The target was plasmid stabilization protein.

Target sequence: MSDRDFRVSAIAGGRIDEIYAYTRSRWSEDEAETYVRALFDCFGRIAARDIIWRAIPAEFGIDGHYTRHRHHYIYWRSLSDGAVGIVTILHERMHQLDRFREDRG

Starting nanobody (VHH), numbered sequentially along the chain: QVQLVETGGGLVQPGGSLRLSCTASGFLISYFAINWVRQAPGKGLEWLSGIEPLSGKTSYADSVKGRFTISRDNAKNTLYLQMNSLQPDDTAVYFCARANYVDIERSIQAMLYWGQGTQVTVSS

Predicted structure:
Amino acid sequence: MSDRDFRVSAIAGGRIDEIYAYTRSRWSEDEAETYVRALFDCFGRIAARDIIWRAIPAEFGIDGHYTRHRHHYIYWRSLSDGAVGIVTILHERMHQLDRFREDRG
Amino acid sequence: QVQLVETGGGLVQPGGSLRLSCTASGFLISYFAINWVRQAPGKGLEWLSGIEPLSGKTSYADSVKGRFTISRDNAKNTLYLQMNSLQPDDTAVYFCARANYVDIERSIQAMLYWGQGTQVTVSS
Repeated sequence: MSDRDFRVSAIAGGRIDEIYAYTRSRWSEDEAETYVRALFDCFGRIAARDIIWRAIPAEFGIDGHYTRHRHHYIYWRSLSDGAVGIVTILHERMHQLDRFREDRG
Repeated sequence: QVQLVETGGGLVQPGGSLRLSCTASGFLISYFAINWVRQAPGKGLEWLSGIEPLSGKTSYADSVKGRFTISRDNAKNTLYLQMNSLQPDDTAVYFCARANYVDIERSIQAMLYWGQGTQVTVSS
């Protein structure tokens, strides 16, 4: 069994690289490192269910959840072995599910 | 903008030692599996060693076990390969490589980010 409670998809891994590059360019290397470490800490808290989350609305046919962390929305789902799969990460300005959430509310 | 840069290659005599470095930028080396792979002249790519994200657990191909040691310095964002007891058939271009996600990967086909390589030549 893996030592980790979460797994990161290839898409999410690419998004993490983009977040690193953006944060470094906008602020600094130190800020990029700090943000990404906090992001991985958040993945651990999602896996422990120690964070606020919302279900993706059933009418969209997507089985999963999302959680806001600072300027990003983390999309994730439960895996069959009890771990959490990090599906993708979208910047708050670009996510479509935030629009869906507002439409519901 | 993920980048890997290998250094430390060169000419050494049989039985000698060499330490390779791989400096990463654009990601934190501690969160991704990073590997050493080599390509001998006229041969395919051969996976040599890898280090797991977070835990730092290491793995080695049988061909180099006991002679090569992988390590990393997270503060310097750098991966190392200490190569001892070098022989002429260790002559190759040595690469460091990372997959697009956090798990260790021994499959060369899954490695998406590669350095330019550094030449190691073992000859009298």

All structures and binding changes described here were predicted by computation, not measured.

## Candidate 1: L54W

L54W put a bulky ring in place of a binder CDR2 leucine that only grazed target R4. The candidate came out behind in the prediction, so the starting design remained the template, the best design so far. No reliable binding position emerged, and the leucine's faint contact did not explain why.

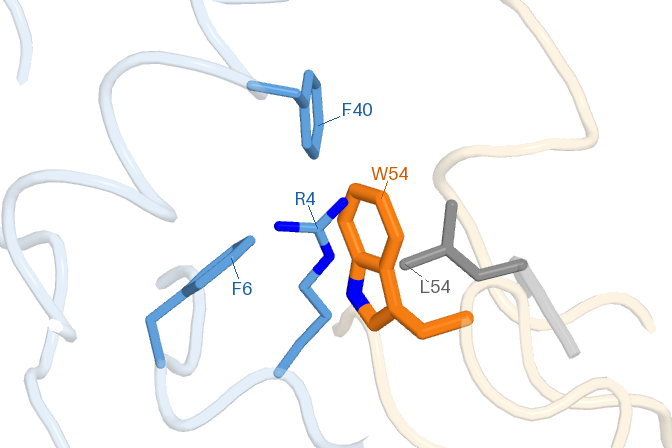
L54W near target R4, F6 and F40, with the old side chain gray, the new one orange and target residues blue. Here and below, any dashes link polar atoms that lie close in one sampled model; the text goes by what most predictions agree on, which may be fewer bonds.

## Candidate 2: L28Y and Y113V

L28Y enlarged a CDR1 leucine lying against target helix residues E33, V36 and R37, while Y113V shortened a CDR3 residue that brushed target D17. Predicted binding was greatly reduced. The nanobody could not be placed with confidence. Tyrosine may have been too long for the helix surface, although Y113V could have contributed.

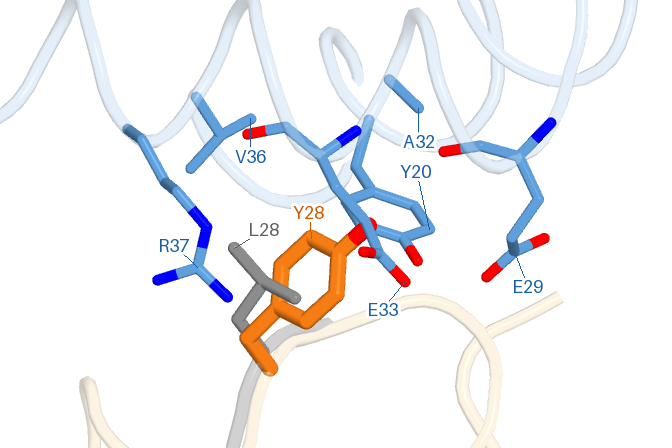
L28Y laid onto the template's pose, with target Y20, E29, A32, E33, V36 and R37.

## Candidate 3: P53H, L54D and M111L

P53H and L54D altered two CDR2 residues in marginal contact with target R4, and M111L altered a CDR3 residue with no lasting target contact. The combination was predicted to be harmful. Its contacts were uncertain. Losing proline's rigidity or adding a charge might have disturbed CDR2, but the effects could not be separated.

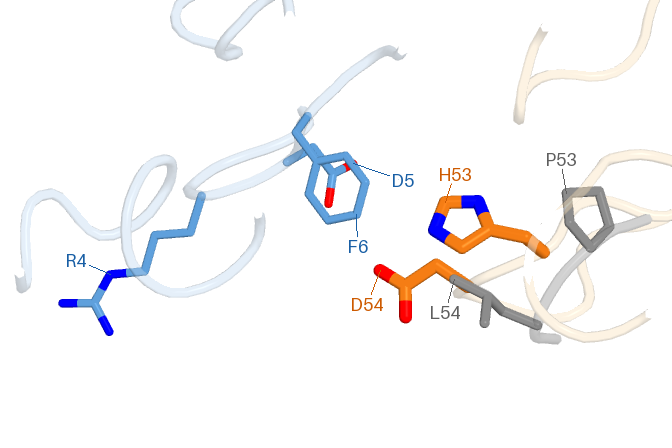
L54D and P53H beside target R4, D5 and F6.

## Candidate 4: Y31W and Y101M

Y31W replaced the CDR1 tyrosine resting on target R37 and F40, and Y101M replaced the CDR3 tyrosine against target A10. This candidate was a poorer predicted binder, with no well-defined placement. Either the wider ring at 31 or the loss of a ring at 101 could have spoiled the fit.

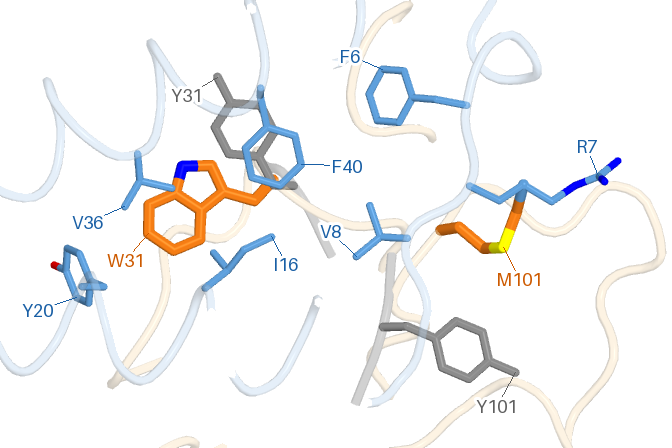
Y31W and Y101M with target F6, R7, V8, I16, Y20, V36 and F40.

## Candidate 5: Y31F

Y31F removed only the hydroxyl from the binder tyrosine that lay against target R37 and F40. It came out far behind in the prediction, and the modelled complex was unreliable. Since the ring was retained, the hydroxyl seemed important, though the template showed no hydrogen bond from it to the target that would explain the loss.

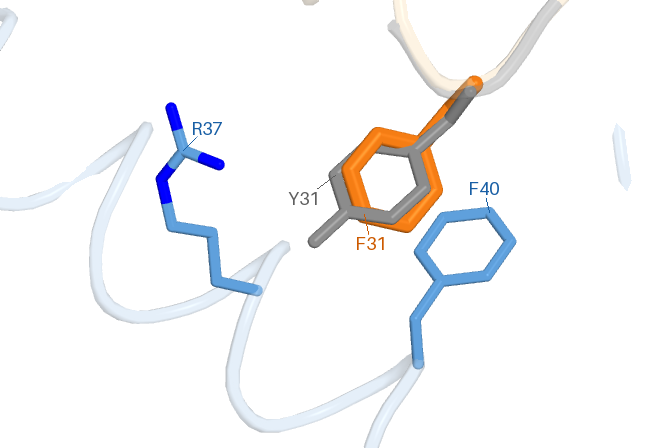
Y31F superimposed on the template's pose, next to target R37 and F40.

## Candidate 6: I34M and I104L

I34M in CDR1 and I104L in CDR3 exchanged two isoleucines, neither in steady contact with the target, for other hydrophobic residues. Predicted binding was improved, and both replacements entered the template. The new residues made no consistent target contact either, so the benefit was probably indirect. Isoleucine branches close to the backbone, and easing that constraint at either site may have helped a loop settle.

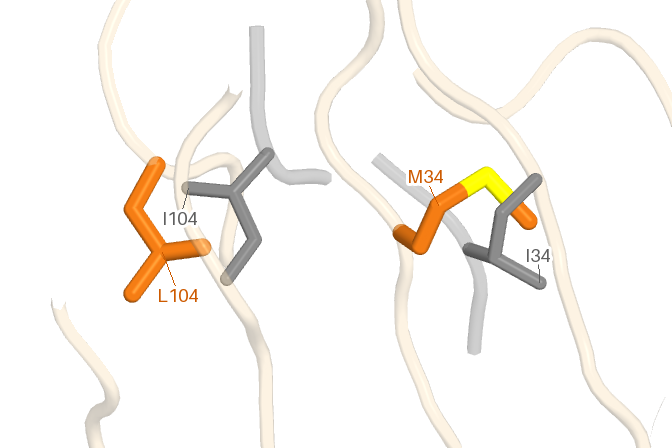
I104L and I34M, with no target residue near enough to be drawn.

## Candidate 7: L28R and L54F

In the updated template, binder L28 sat against target Y20, E33 and R37, and binder L54 just reached target F6. Together, L28R and L54F were predicted to be very harmful. No dependable arrangement was found. Arginine could in principle pair with target E33, but its length and the like charge of target R37 may have counted against it. The share due to L54F was unknown.

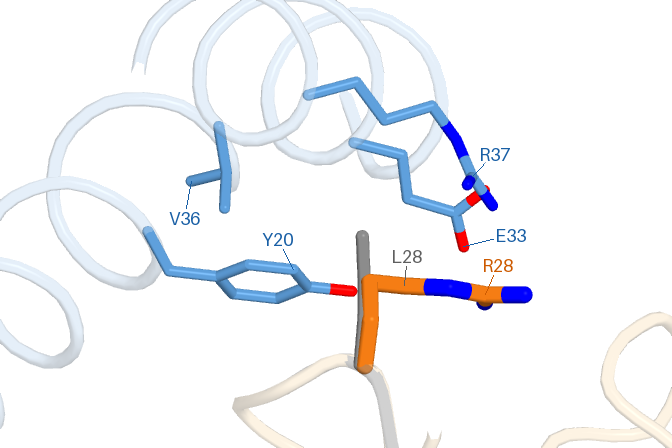
L28R laid onto the template's pose, among target Y20, E33, V36 and R37.

## Candidate 8: F27Y and Y31F

F27Y added a hydroxyl to a CDR1 ring that skimmed target D17 and Y20, while Y31F took one from the ring against target R37 and F40. The result was a much poorer predicted binder whose position on the target was unresolved. Y31F alone had caused a large predicted loss and may have sufficed here, so little could be concluded about F27Y.

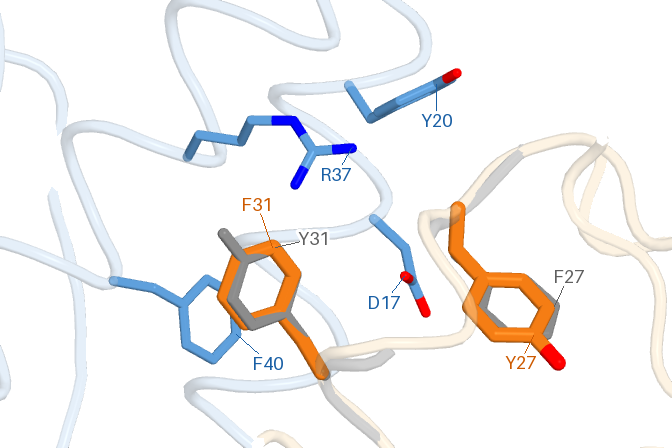
Y31F and F27Y with target D17, Y20, R37 and F40.

## Candidate 9: L28H

L28H put a compact, polar ring in place of the binder leucine touching target Y20, E33 and R37. The candidate came out far ahead in the prediction and became the template.

H28 lay against target E33, V36 and R37, and the nanobody shifted on the target. In CDR3, Y101 gained a backbone-to-backbone hydrogen bond with target A10, while L104 gained packing and a backbone hydrogen bond with target R7. The benefit probably owed more to this reseating of CDR3 than to any contact of the histidine itself.

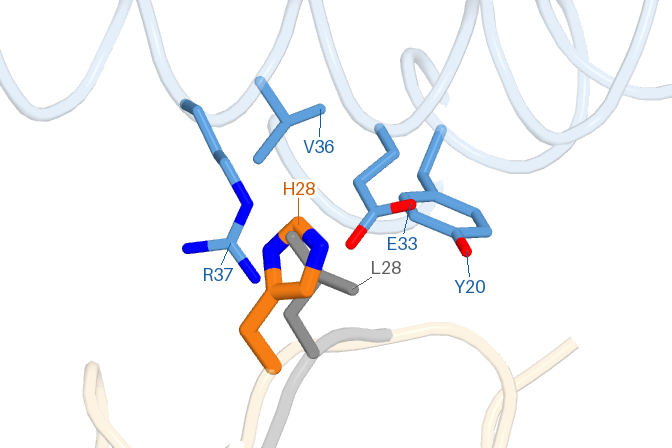
L28H against target Y20, E33, V36 and R37.

## Candidate 10: H28L and S30G

H28L restored leucine where the binder's histidine met target E33, V36 and R37, and S30G removed a CDR1 side chain with no regular target contact. Predicted binding was reduced, and the template kept H28 and S30.

L28 again touched target Y20, E33 and R37. Binder Y101 lost its packing with target R7, and binder L104 lost its hydrogen bond to target R7 and its contact with target S9. Binder E52 also came close to the like-charged target D3. A looser CDR3 fit was a plausible cause, whether it arose from the leucine, the flexible glycine or both.

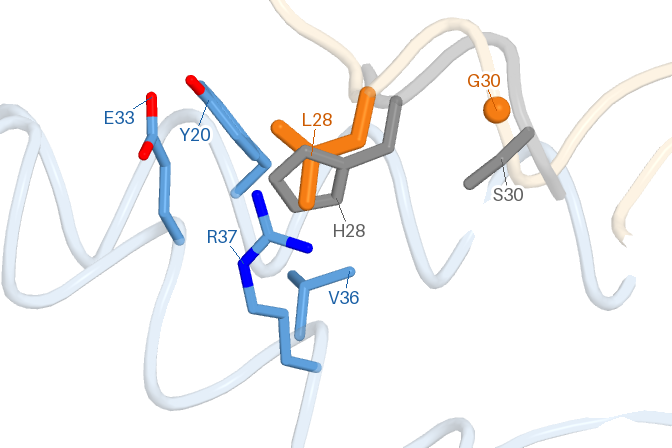
H28L and S30G near target Y20, E33, V36 and R37.

## Candidate 11: H28L, A33S and N100D

H28L again replaced the binder histidine against target E33, V36 and R37. With it came A33S, at a CDR1 site with no persistent target contact, and N100D, at a CDR3 site touching target A10. The set was predicted to be helpful, and all three replacements were carried forward.

L28 rested on target Y20, E33 and R37, S33 had no steady partner on the target, and D100 still touched target A10. Binder Y113 lost a hydrogen bond to target D17. These contacts did not explain the gain. S33 or D100 may have supported the loop conformations, and histidine at 28 was evidently dispensable in this setting.

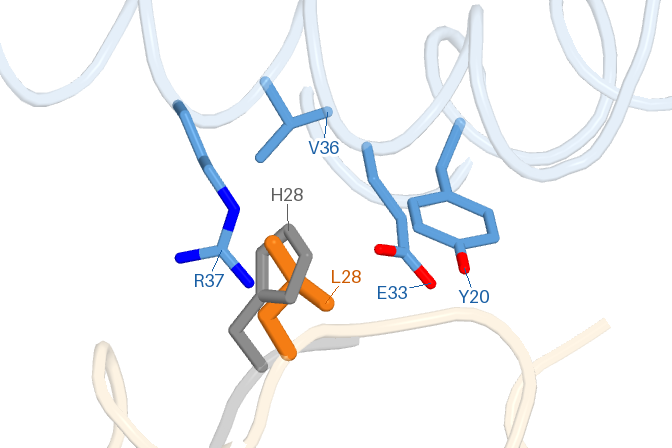
H28L beside target Y20, E33, V36 and R37.

## Candidate 12: L54Y

L54Y replaced the CDR2 leucine, which by now lay against target M1 and F6. Predicted binding was essentially unchanged, and the template kept leucine. The tyrosine held the contact with target F6 but not M1, suggesting that the M1 contact mattered little or that the ring made up for it.

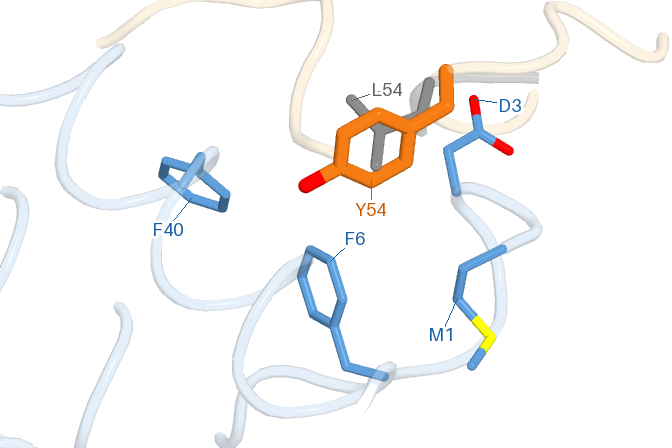
L54Y with target M1, D3, F6 and F40.

## Candidate 13: Y101F

Y101F removed the hydroxyl from a CDR3 tyrosine that leaned on target R7 and V8 and shared a backbone hydrogen bond with target A10. The replacement was predicted to be harmless but offered no clear gain, and it was not adopted. F101 preserved all those contacts. Here the ring and backbone seemed to do the work, in contrast to the same replacement at binder position 31.

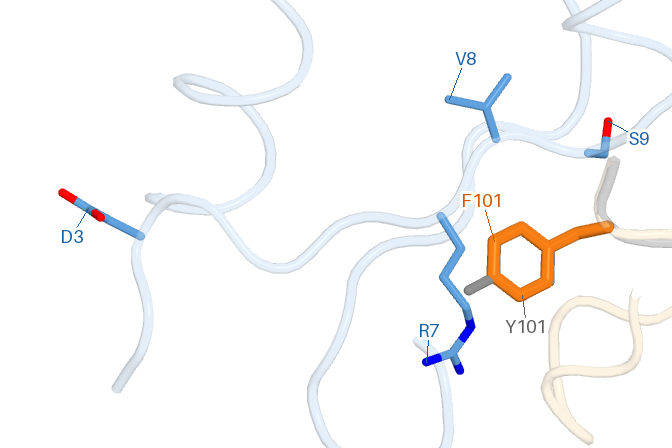
Y101F alongside target D3, R7, V8 and S9.

## Candidate 14: L28N and D100K

L28N put a small amide in place of the binder leucine against target Y20, E33 and R37, and D100K reversed the binder's charge beside target A10. This candidate fell far behind the template in the prediction. Its contacts could not be assigned reliably. Lost hydrophobic packing at 28, a long positive side chain at 100, or both could have been responsible.

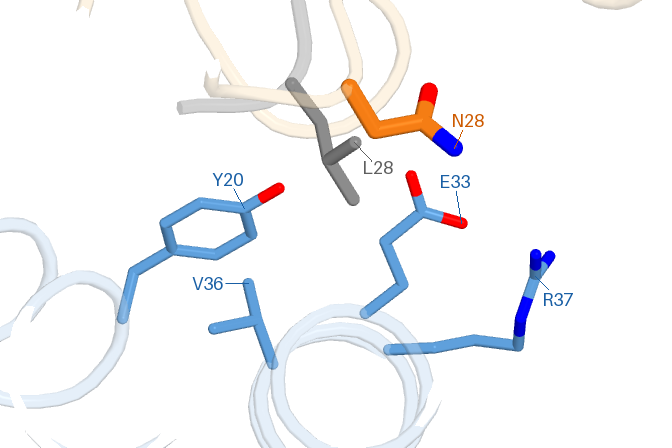
L28N near target Y20, E33, V36 and R37.

## Candidate 15: F27L, Y101F and L104V

F27L removed a CDR1 ring that lightly touched target D17 and Y20, and Y101F altered the CDR3 residue contacting target R7, V8 and A10. L104V shortened a leucine nestled among target R7, S9, L79, G85 and V87, with a backbone hydrogen bond to R7.

Predicted binding was sharply reduced, leaving no trustworthy placement, and the template stood. Y101F alone had been tolerated, which pointed toward the other replacements. Valine, branched near the backbone like the original isoleucine, may have fitted the target's strands poorly, or F27 may have been needed to support CDR1.

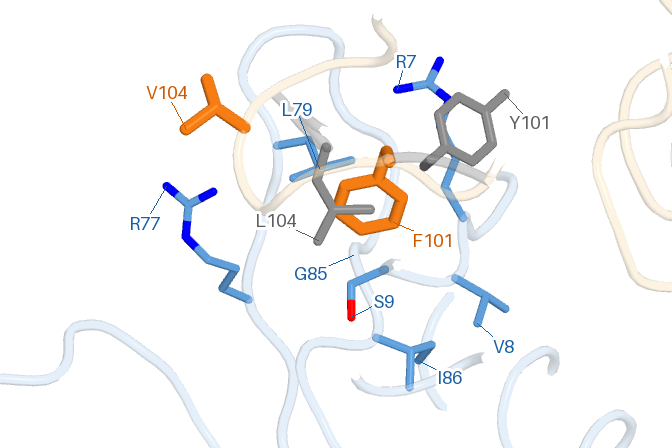
Y101F and L104V with target R7, V8, S9, R77, L79, G85 and I86.

## Candidate 16: L28N

L28N, on its own, replaced the binder leucine lying on target Y20, E33 and R37. It was predicted to be very harmful and was not kept. No convincing bound arrangement remained. Polarity alone was an unlikely reason, since histidine had been accepted here. More probably, asparagine lacked the packing surface that leucine or a histidine ring offered. This replacement could also have accounted for the loss in candidate 14.

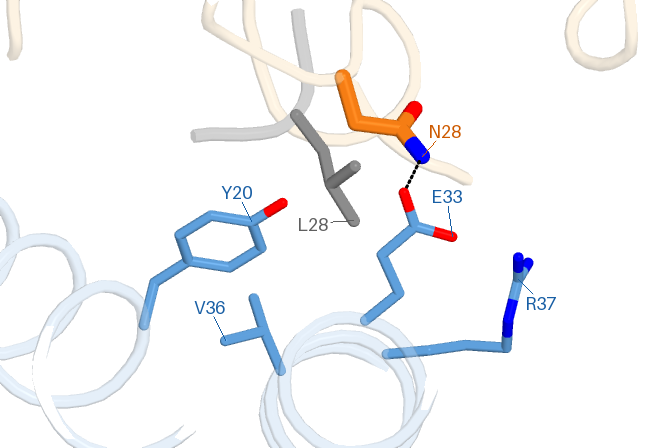
L28N facing target Y20, E33, V36 and R37.

## The resulting design and the target's preferences

Candidate 11 was the best of the series and a far better predicted binder than the starting design, with a confidently modelled interface. It differed from the start by A33S, I34M, N100D and I104L.

Final sequence: QVQLVETGGGLVQPGGSLRLSCTASGFLISYFSMNWVRQAPGKGLEWLSGIEPLSGKTSYADSVKGRFTISRDNAKNTLYLQMNSLQPDDTAVYFCARADYVDLERSIQAMLYWGQGTQVTVSS

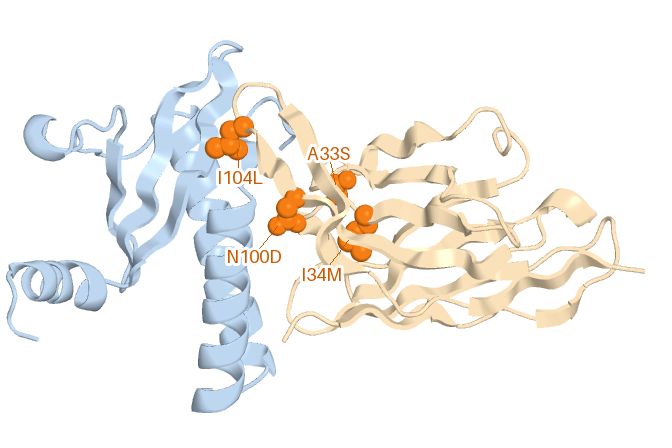
The whole final complex, with the target pale blue, the binder pale orange and side chains that differ from the start as orange spheres.

The predictions favored a binder that covered both the target's helices and its strands. On the helices, CDR1 did best with leucine or histidine at 28, against target E33 and R37, and tyrosine at 31, against target R37 and F40. Binder F32 added packing on target F40, while binder V2 touched target D17 and binder R98 formed a salt bridge with it.

Along the strands, the predictions favored an aromatic ring at binder position 101 and leucine at 104, combining side-chain packing with backbone hydrogen bonds to target A10 and R7. Binder E105 formed a salt bridge with target R77 and hydrogen bonds with the target loop residue S80, though, like V2, F32 and R98, it was never varied. Leucine or tyrosine served at binder position 54, beside target F6. The binder's S33, M34, D100 and L104 were favored only as parts of combinations.

The clearest replacements to avoid were Y31F and L28N, followed by L54W. Tyrosine or arginine at 28, lysine at 100, valine at 104 and replacements of F27 were also suspect, but their large predicted losses all came alongside other changes to the binder.